Mutating an antibody Fv against a Duganella HigA protein

The target was a HigA family addiction module antidote protein from an unclassified Duganella, or possibly one domain of it. The site combined an acidic stretch of helix with a neighbouring hydrophobic patch and a short loop.

Target sequence: MPRHPGEILREEFLAPLGMKPYALSKALHVAPSHINGILTEKRAITADTALRLARCFGGDPQSWLNLQQAYDLKMAAKAA

Starting Fv: VH: EVKLLESGPGLVQPSQTLSLTCTVSGFSGKMSLDSWVRQPPGKGLEWIAAIGVDETAFYNSALKSRLSINRDTSKSQVFLKMNSLQTEDTAIYFCTRWEARSRGDYWGPGTMVTVSS VL: DIQMTQSPPSLSASLGDKVTITCQASQDIYRPLAWYQQKPGKAPRQLIRYTSKLILGTPSRFSGSGSGRDFSFSISNVASEDIASYYCLQLQGRQTFGAGTKLEIK

Structure prediction before any mutation:
Amino acid sequence: MPRHPGEILREEFLAPLGMKPYALSKALHVAPSHINGILTEKRAITADTALRLARCFGGDPQSWLNLQQAYDLKMAAKAA
Amino acid sequence: EVKLLESGPGLVQPSQTLSLTCTVSGFSGKMSLDSWVRQPPGKGLEWIAAIGVDETAFYNSALKSRLSINRDTSKSQVFLKMNSLQTEDTAIYFCTRWEARSRGDYWGPGTMVTVSS
Amino acid sequence: DIQMTQSPPSLSASLGDKVTITCQASQDIYRPLAWYQQKPGKAPRQLIRYTSKLILGTPSRFSGSGSGRDFSFSISNVASEDIASYYCLQLQGRQTFGAGTKLEIK
Repeated sequence: MPRHPGEILREEFLAPLGMKPYALSKALHVAPSHINGILTEKRAITADTALRLARCFGGDPQSWLNLQQAYDLKMAAKAA
Repeated sequence: EVKLLESGPGLVQPSQTLSLTCTVSGFSGKMSLDSWVRQPPGKGLEWIAAIGVDETAFYNSALKSRLSINRDTSKSQVFLKMNSLQTEDTAIYFCTRWEARSRGDYWGPGTMVTVSS
Repeated sequence: DIQMTQSPPSLSASLGDKVTITCQASQDIYRPLAWYQQKPGKAPRQLIRYTSKLILGTPSRFSGSGSGRDFSFSISNVASEDIASYYCLQLQGRQTFGAGTKLEIK
């Protein structure tokens, strides 16, 4: 199964930080429902969210978009 | 590179309060979890407490009534207090940090605390 | 609180062997699990995070797997530098180490 960026956010950032989804929504200045959608793998990471994640955690926002694109391509290929 | 160094009293008597300080130096991102882990001589690792970016504290349930974890961000220090010390609290105490920028897991060298009459 | 039952408490292996260490959680874990190596007199070092993801610098002969409550850690082609104690750690808020496994070479 291709990895959704929400899985990476959960396992590689939230878990080691002991950070709850609500705390992340506050840190990113977005609605809690927006974060929950990403973390349940029902919502894609947009450019705006990628910028907020990079500001919050460091790193290149393009990395988040690359993960989303890789996921989208794999899901599209699987559906075809 | 992030470096951690524990400091503490070394030898303490039963019933006293342990105060430990972890000093963090080097460049670190703000998004981190700081923890204390202890290891009695010849025994395994035991997680004690952690403090997150929003100052949320987490404690080992068996020890919670005796523990307090705090942080002074301006001095880059993390503190642990443990009340009512007993001989079984004798251990090496490590501080640790995980931080998101480097995804780095950092440990201090540990400080020995002996609880003895 | 989640209990982590790690076994065996000690292992004796010959060079080149494959060894496996297990950890069982007292409830289903939906949070990542890590594996640590500790050599005598040293602080622990993380080898694996998120059940199976090797930390940069971890030799490829180390591996991790698992799901639900059951997790395993394996060393293939055991080398003399692998003499150490190994611990699992569940990484949810109030973290919990397994009791540890001491690996010795025959």

Every structure and binding verdict here came from computation, not experiment. Binder residues carry H: for the heavy chain or L: for the light chain, and target residues have no prefix. Numbering is sequential along each chain, with no antibody scheme applied.

At the start, the heavy chain covered the patch formed by F13, P16, L17, M19, C56 and F57, while the light chain lay against E11, E12 and A15. Each candidate was made from, and compared with, the best design so far, called the baseline.

1. The H:D54Y variant was predicted to lose a great deal of affinity. The CDR-H2 aspartate had only grazed A23, whereas the tyrosine packed against it, and H:V53 gained contact with M19. Elsewhere, packing was lost between H:M31 and F57, H:R103 and F13, and L:Y50 and E11. Extra contact at the rim apparently could not make up for replacing a small, acidic side chain.

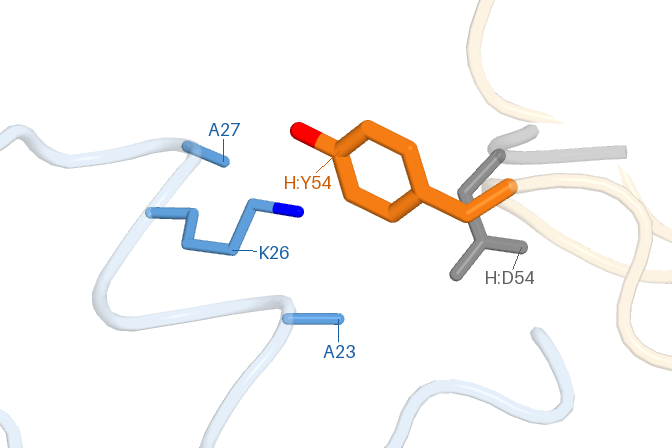
H:D54Y is shown beside A23, K26 and A27, with the old side chain gray, the new one orange and the target residues blue. Here and below, any dashes link polar atoms that lie close in one sampled model; the description keeps to bonds found in a majority of the models.

2. Looking at H:R103W, the computed binding verdict was strongly unfavorable. This CDR-H3 arginine had formed a salt bridge with E12 and rested against F13, a good use of a charged tip on a long aliphatic stem. The tryptophan variant could not be placed reliably, so its contacts were unknown. A rigid, neutral ring was probably a poor substitute where the acidic and hydrophobic surfaces met.

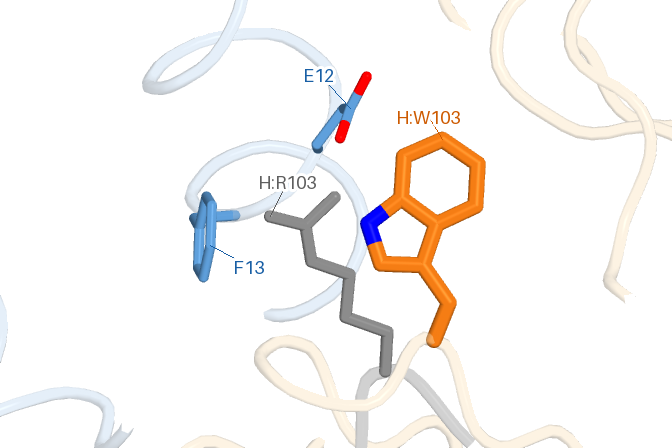
H:R103W is shown near E12 and F13, with the variant superimposed on the baseline pose.

3. In this model, H:W98Y appeared to leave the Fv no better or worse at binding, and it was not kept. Tyrosine lay against P16 and L17, as the CDR-H3 tryptophan had, suggesting that either aromatic ring could cover that surface. H:D54 picked up packing against A23, and H:R101 reached F57 and hydrogen bonded to the R55 backbone, without any net benefit.

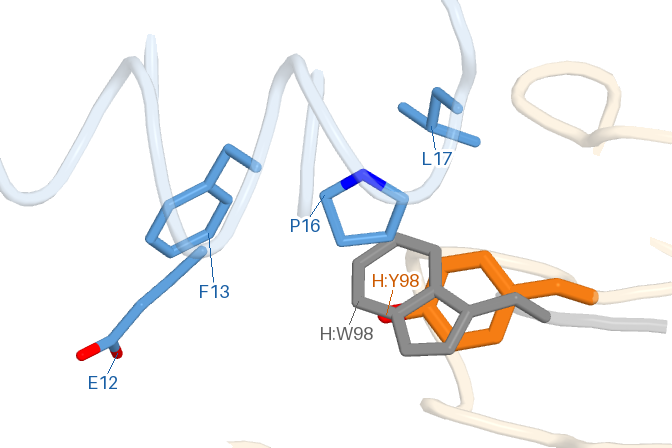
H:W98Y is shown with E12, F13, P16 and L17.

4. The H:D54R variant was expected to bind far more weakly. It put a long, positive side chain where the aspartate had skirted A23, and no dependable binding orientation emerged. Repulsion from the nearby target lysines K20 and K26 was plausible, but there were no trustworthy contacts to confirm it.

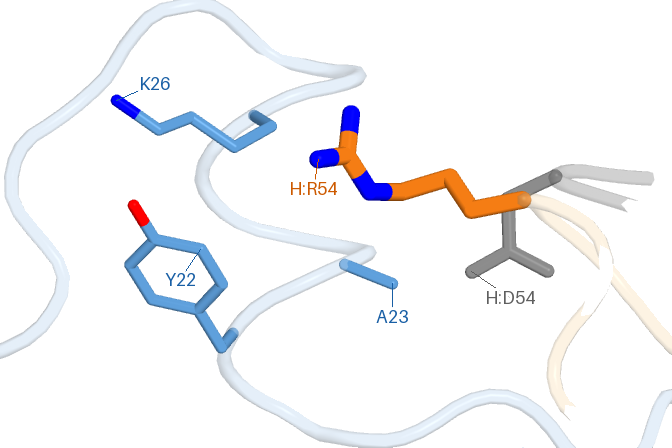
H:D54R is shown near Y22, A23 and K26.

5. For L:P32V, the predicted binding verdict was favorable, and this candidate became the baseline. The CDR-L1 valine packed against E11 and A15, just as proline had, while L:Y50 gained a hydrogen bond to E11. Valine kept the position compact and nonpolar but removed proline's backbone constraint, which may have let the light chain settle more comfortably against the helix.

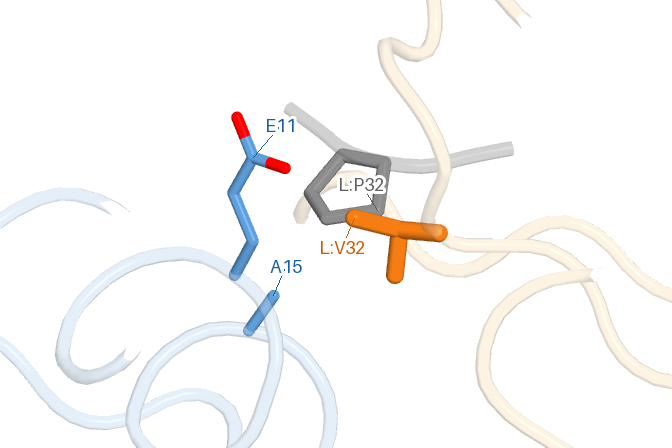
L:P32V is shown with E11 and A15.

6. As modelled, H:A100R left the Fv much worse at binding. The CDR-H3 alanine had sat against F57, whereas arginine lay against F13 and L17. CDR-H2 also gained contacts: H:V53 met M19 and made a backbone-to-backbone hydrogen bond with L17, and H:D54 bonded to the K20 backbone. Those additions did not explain the decline. A likelier cause was the cost of fitting a large, charged group among hydrophobic side chains.

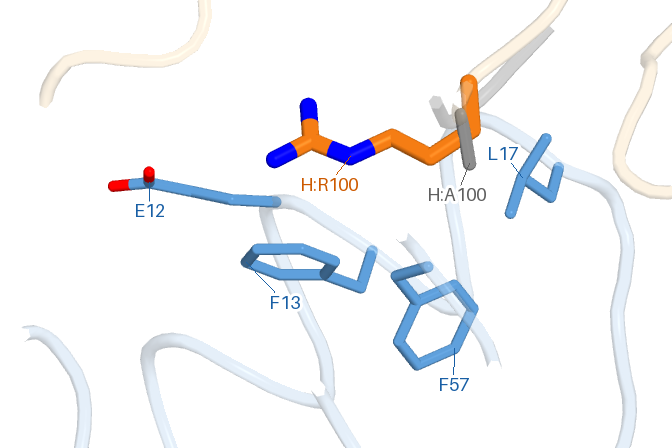
H:A100R is shown among E12, F13, L17 and F57.

7. The L:V32H variant was predicted to lose affinity. Histidine kept the packing against E11 and added a hydrogen bond to it, but gave up valine's contact with A15, and L:Y50 lost its own bond to E11. The polar ring seemed to trade one hydrogen bond for another while fitting the helix less well.

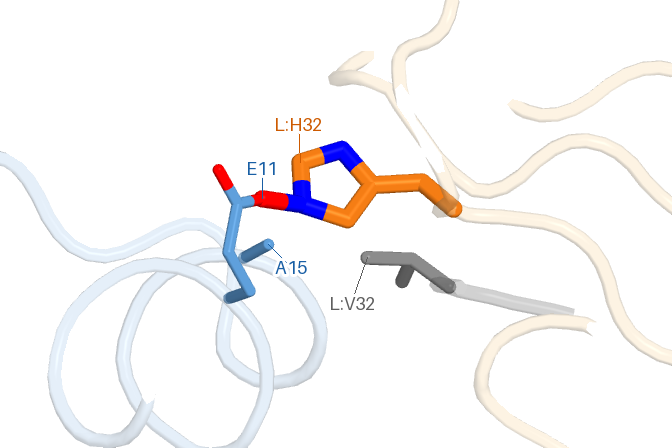
L:V32H is shown with E11 and A15.

8. Looking at H:D54Y again, now with L:V32 in place, the computed verdict was strongly unfavorable. Tyrosine once more turned a glancing contact with A23 into packing, and this time the hydrogen bond from L:Y50 to E11 disappeared. Similar outcomes with different secondary losses suggested that the trouble began at H:54 itself.

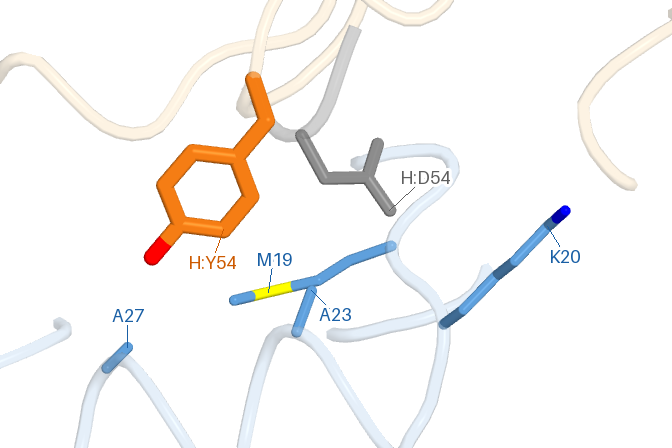
H:D54Y is shown near M19, K20, A23 and A27.

9. In this model, H:D54Q appeared to make the Fv a far poorer binder. Glutamine packed against A23, which aspartate had hardly reached, and H:V53 gained contact with M19, so the contacts alone offered no explanation. Tyrosine, arginine and glutamine all added bulk and removed a negative charge. The position may have needed a short side chain, a longer-range attraction to K20 and K26, or both.

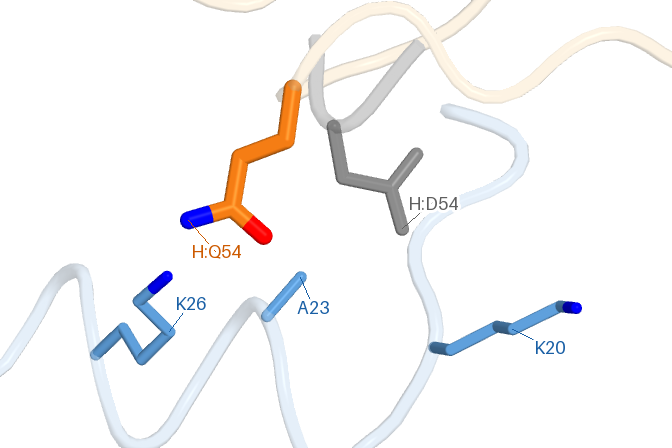
H:D54Q is shown near K20, A23 and K26.

10. The L:R31F variant was predicted to suffer a large drop in affinity. The CDR-L1 arginine had made a salt bridge with E7, despite lying near the positive R3. Phenylalanine packed against E12 instead, and the Fv shifted on the target, separating H:M31 from L17 and H:W98 from P16 and L17. The salt bridge may therefore have helped hold an orientation on which the heavy chain's packing depended.

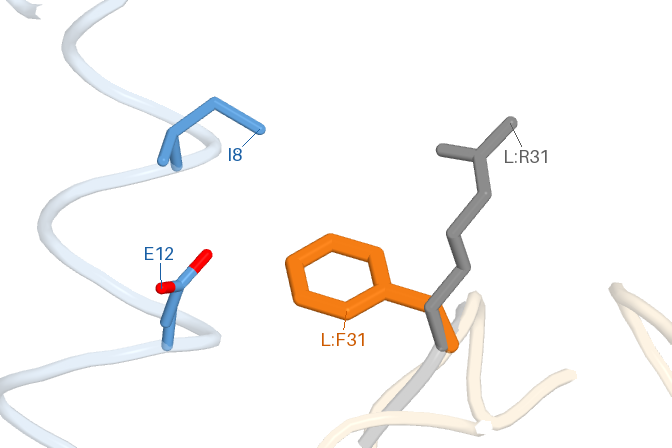
L:R31F is shown near I8 and E12, with the earlier binder superimposed on the new pose.

11. For H:G52Y, the modelled binding verdict was sharply unfavorable. The CDR-H2 glycine had made only marginal contact with L17, and the position of the tyrosine variant on the target remained uncertain. Glycine allows close approach and unusual backbone angles, so a large ring could have crowded the target or distorted the binder's loop.

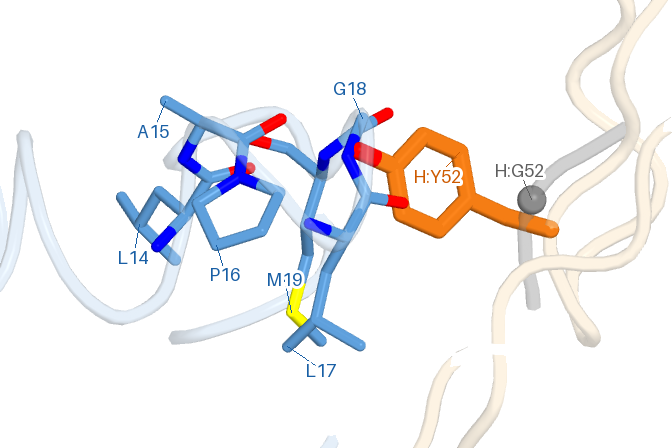
H:G52Y is shown beside the target segment from L14 to M19, with the variant superimposed on the baseline pose.

12. In this model, H:M31F appeared to leave the Fv better at binding, and it joined L:P32V in the baseline. The CDR-H1 phenylalanine retained methionine's contacts with L17, M19, C56 and F57 and extended them to A27. H:R103 also gained a hydrogen bond to the F57 backbone. The broader, more rigid side chain probably filled this hydrophobic surface more completely while keeping the chemistry matched.

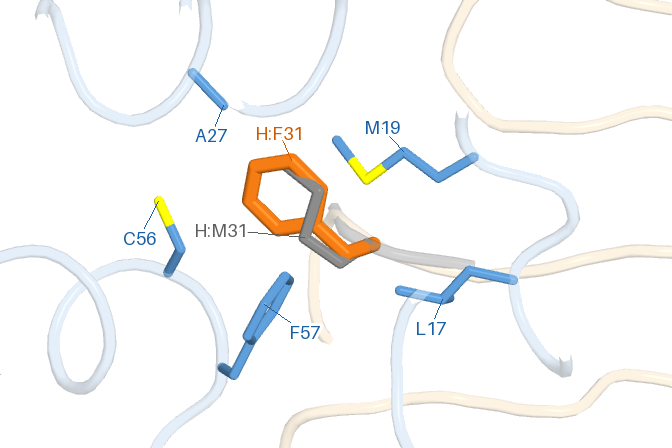
H:M31F is shown among L17, M19, A27, C56 and F57.

13. The L:Y50N variant was expected to keep roughly the baseline's affinity, and it was not adopted. The CDR-L2 tyrosine had packed against R3, E11 and E12 and hydrogen bonded to R3 and E11. The shorter asparagine confined its packing and bonding to E12. H:D54 left A23, the backbone bonds from H:R101 to R55 and H:R103 to F57 were lost, and L:K53 approached the like-charged R3. A salt bridge gained between H:R103 and E12 may have offset some of this.

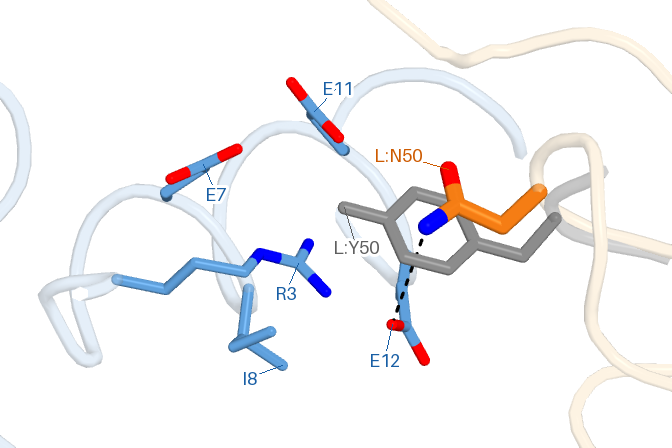
L:Y50N is shown with R3, E7, I8, E11 and E12.

14. Looking at H:T56N, the computed binding verdict was neutral, so the baseline stood. The CDR-H2 threonine had only brushed K20, whereas asparagine hydrogen bonded to the G18 backbone. Meanwhile, L:R31 lost its salt bridge with E7. The changes may have cancelled, and the result suggested that losing this bridge was not the whole explanation for L:R31F.

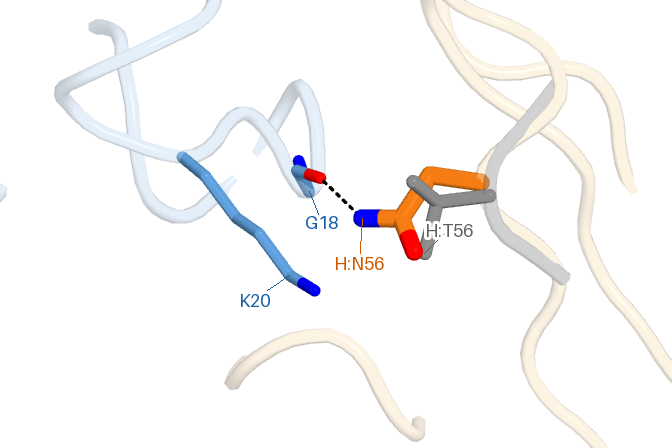
H:T56N is shown near G18 and K20.

15. As modelled, L:V32R left the Fv worse at binding. Arginine packed against E11 and formed a salt bridge with it, but lacked valine's contact with A15. H:V53 gained packing against L17 and M19, and L:Y50 bonded to the E12 backbone. Against that, H:A100 left F57, L:Y30 left E11, and the salt bridge from L:R49 to E12 broke. As with histidine, a larger polar residue seemed to engage E11 at the expense of the surrounding fit.

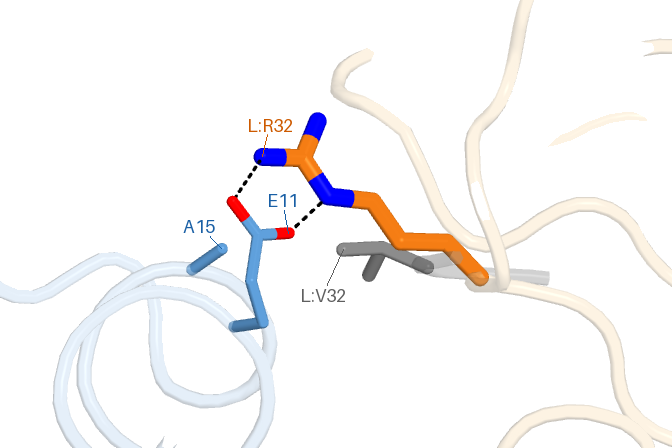
L:V32R is shown with E11 and A15.

16. The L:Y50R variant was predicted to bind about as well as the baseline, and it was not carried forward. Arginine exchanged tyrosine's hydrogen bonds and R3 contact for salt bridges with E7, E11 and E12, while still packing against E11 and E12. H:R103 swapped its bond to the F57 backbone for a salt bridge with E12, H:D54 left A23, and L:Y30 left E11. Charged groups must shed water to pair, which, along with the lost packing, may explain why complementary charge brought no advantage.

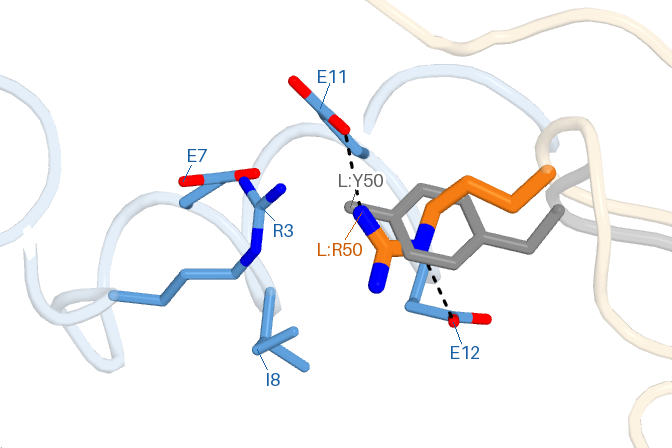
L:Y50R is shown with R3, E7, I8, E11 and E12.

17. In this model, L:Y30V appeared to make little difference to binding, and the tyrosine stayed. Either residue at this CDR-L1 position packed against E11, so the aromatic ring seemed dispensable. Contacts were lost between H:F31 and L17, H:L33 and P16, and L:V32 and A15, and it was unclear why those losses cost so little.

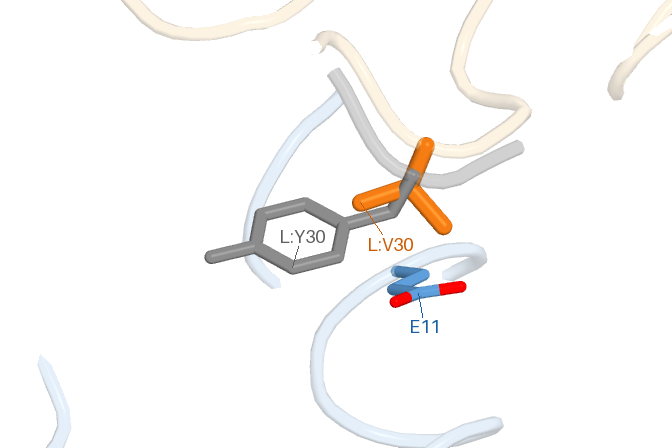
L:Y30V is shown beside E11.

The best design was candidate 12, carrying H:M31F/L:P32V. It was predicted to bind far better than the starting Fv, and its interface was modelled with confidence.

Final Fv: VH: EVKLLESGPGLVQPSQTLSLTCTVSGFSGKFSLDSWVRQPPGKGLEWIAAIGVDETAFYNSALKSRLSINRDTSKSQVFLKMNSLQTEDTAIYFCTRWEARSRGDYWGPGTMVTVSS VL: DIQMTQSPPSLSASLGDKVTITCQASQDIYRVLAWYQQKPGKAPRQLIRYTSKLILGTPSRFSGSGSGRDFSFSISNVASEDIASYYCLQLQGRQTFGAGTKLEIK

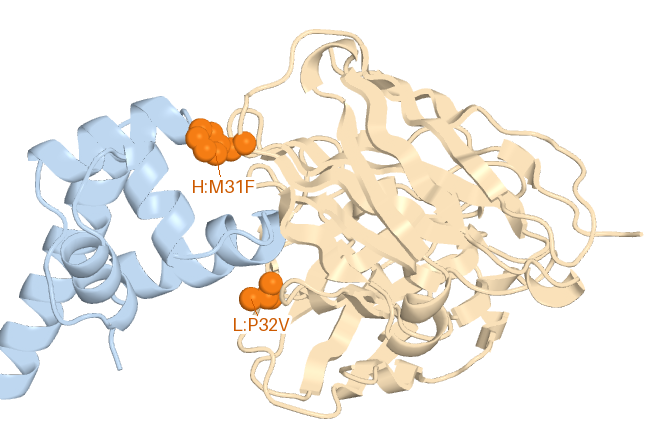
The final complex is shown with the target pale blue, the binder pale orange and the H:M31F/L:P32V side chains as orange spheres.

On the hydrophobic patch, the predictions favored nonpolar side chains sized to the available space. Phenylalanine at H:31 spanned L17, M19, A27, C56 and F57, while tryptophan or tyrosine at H:98 covered P16 and L17 alongside the unvaried H:L33. Around them, the preferred residues were a small alanine at H:100, glycine at H:52, a short, acidic aspartate at H:54, and arginine at H:103, which finished against F13 and the F57 backbone.

Along the acidic helix, the predictions favored a compact valine at L:32 against E11 and A15, and arginine at L:31 facing E7. The framework residue L:R49 and the CDR-L2 residue L:K53 paired with E12, although neither was varied. L:30, L:50 and H:56 tolerated the replacements tried without benefiting from them. The changes to avoid were large polar residues at L:32 or H:100, aromatic rings in place of H:G52, H:R103 or L:R31, and larger, nonacidic residues at H:54. Several of these made new contacts yet lowered predicted affinity, whereas both retained mutations refined nonpolar packing that was already there.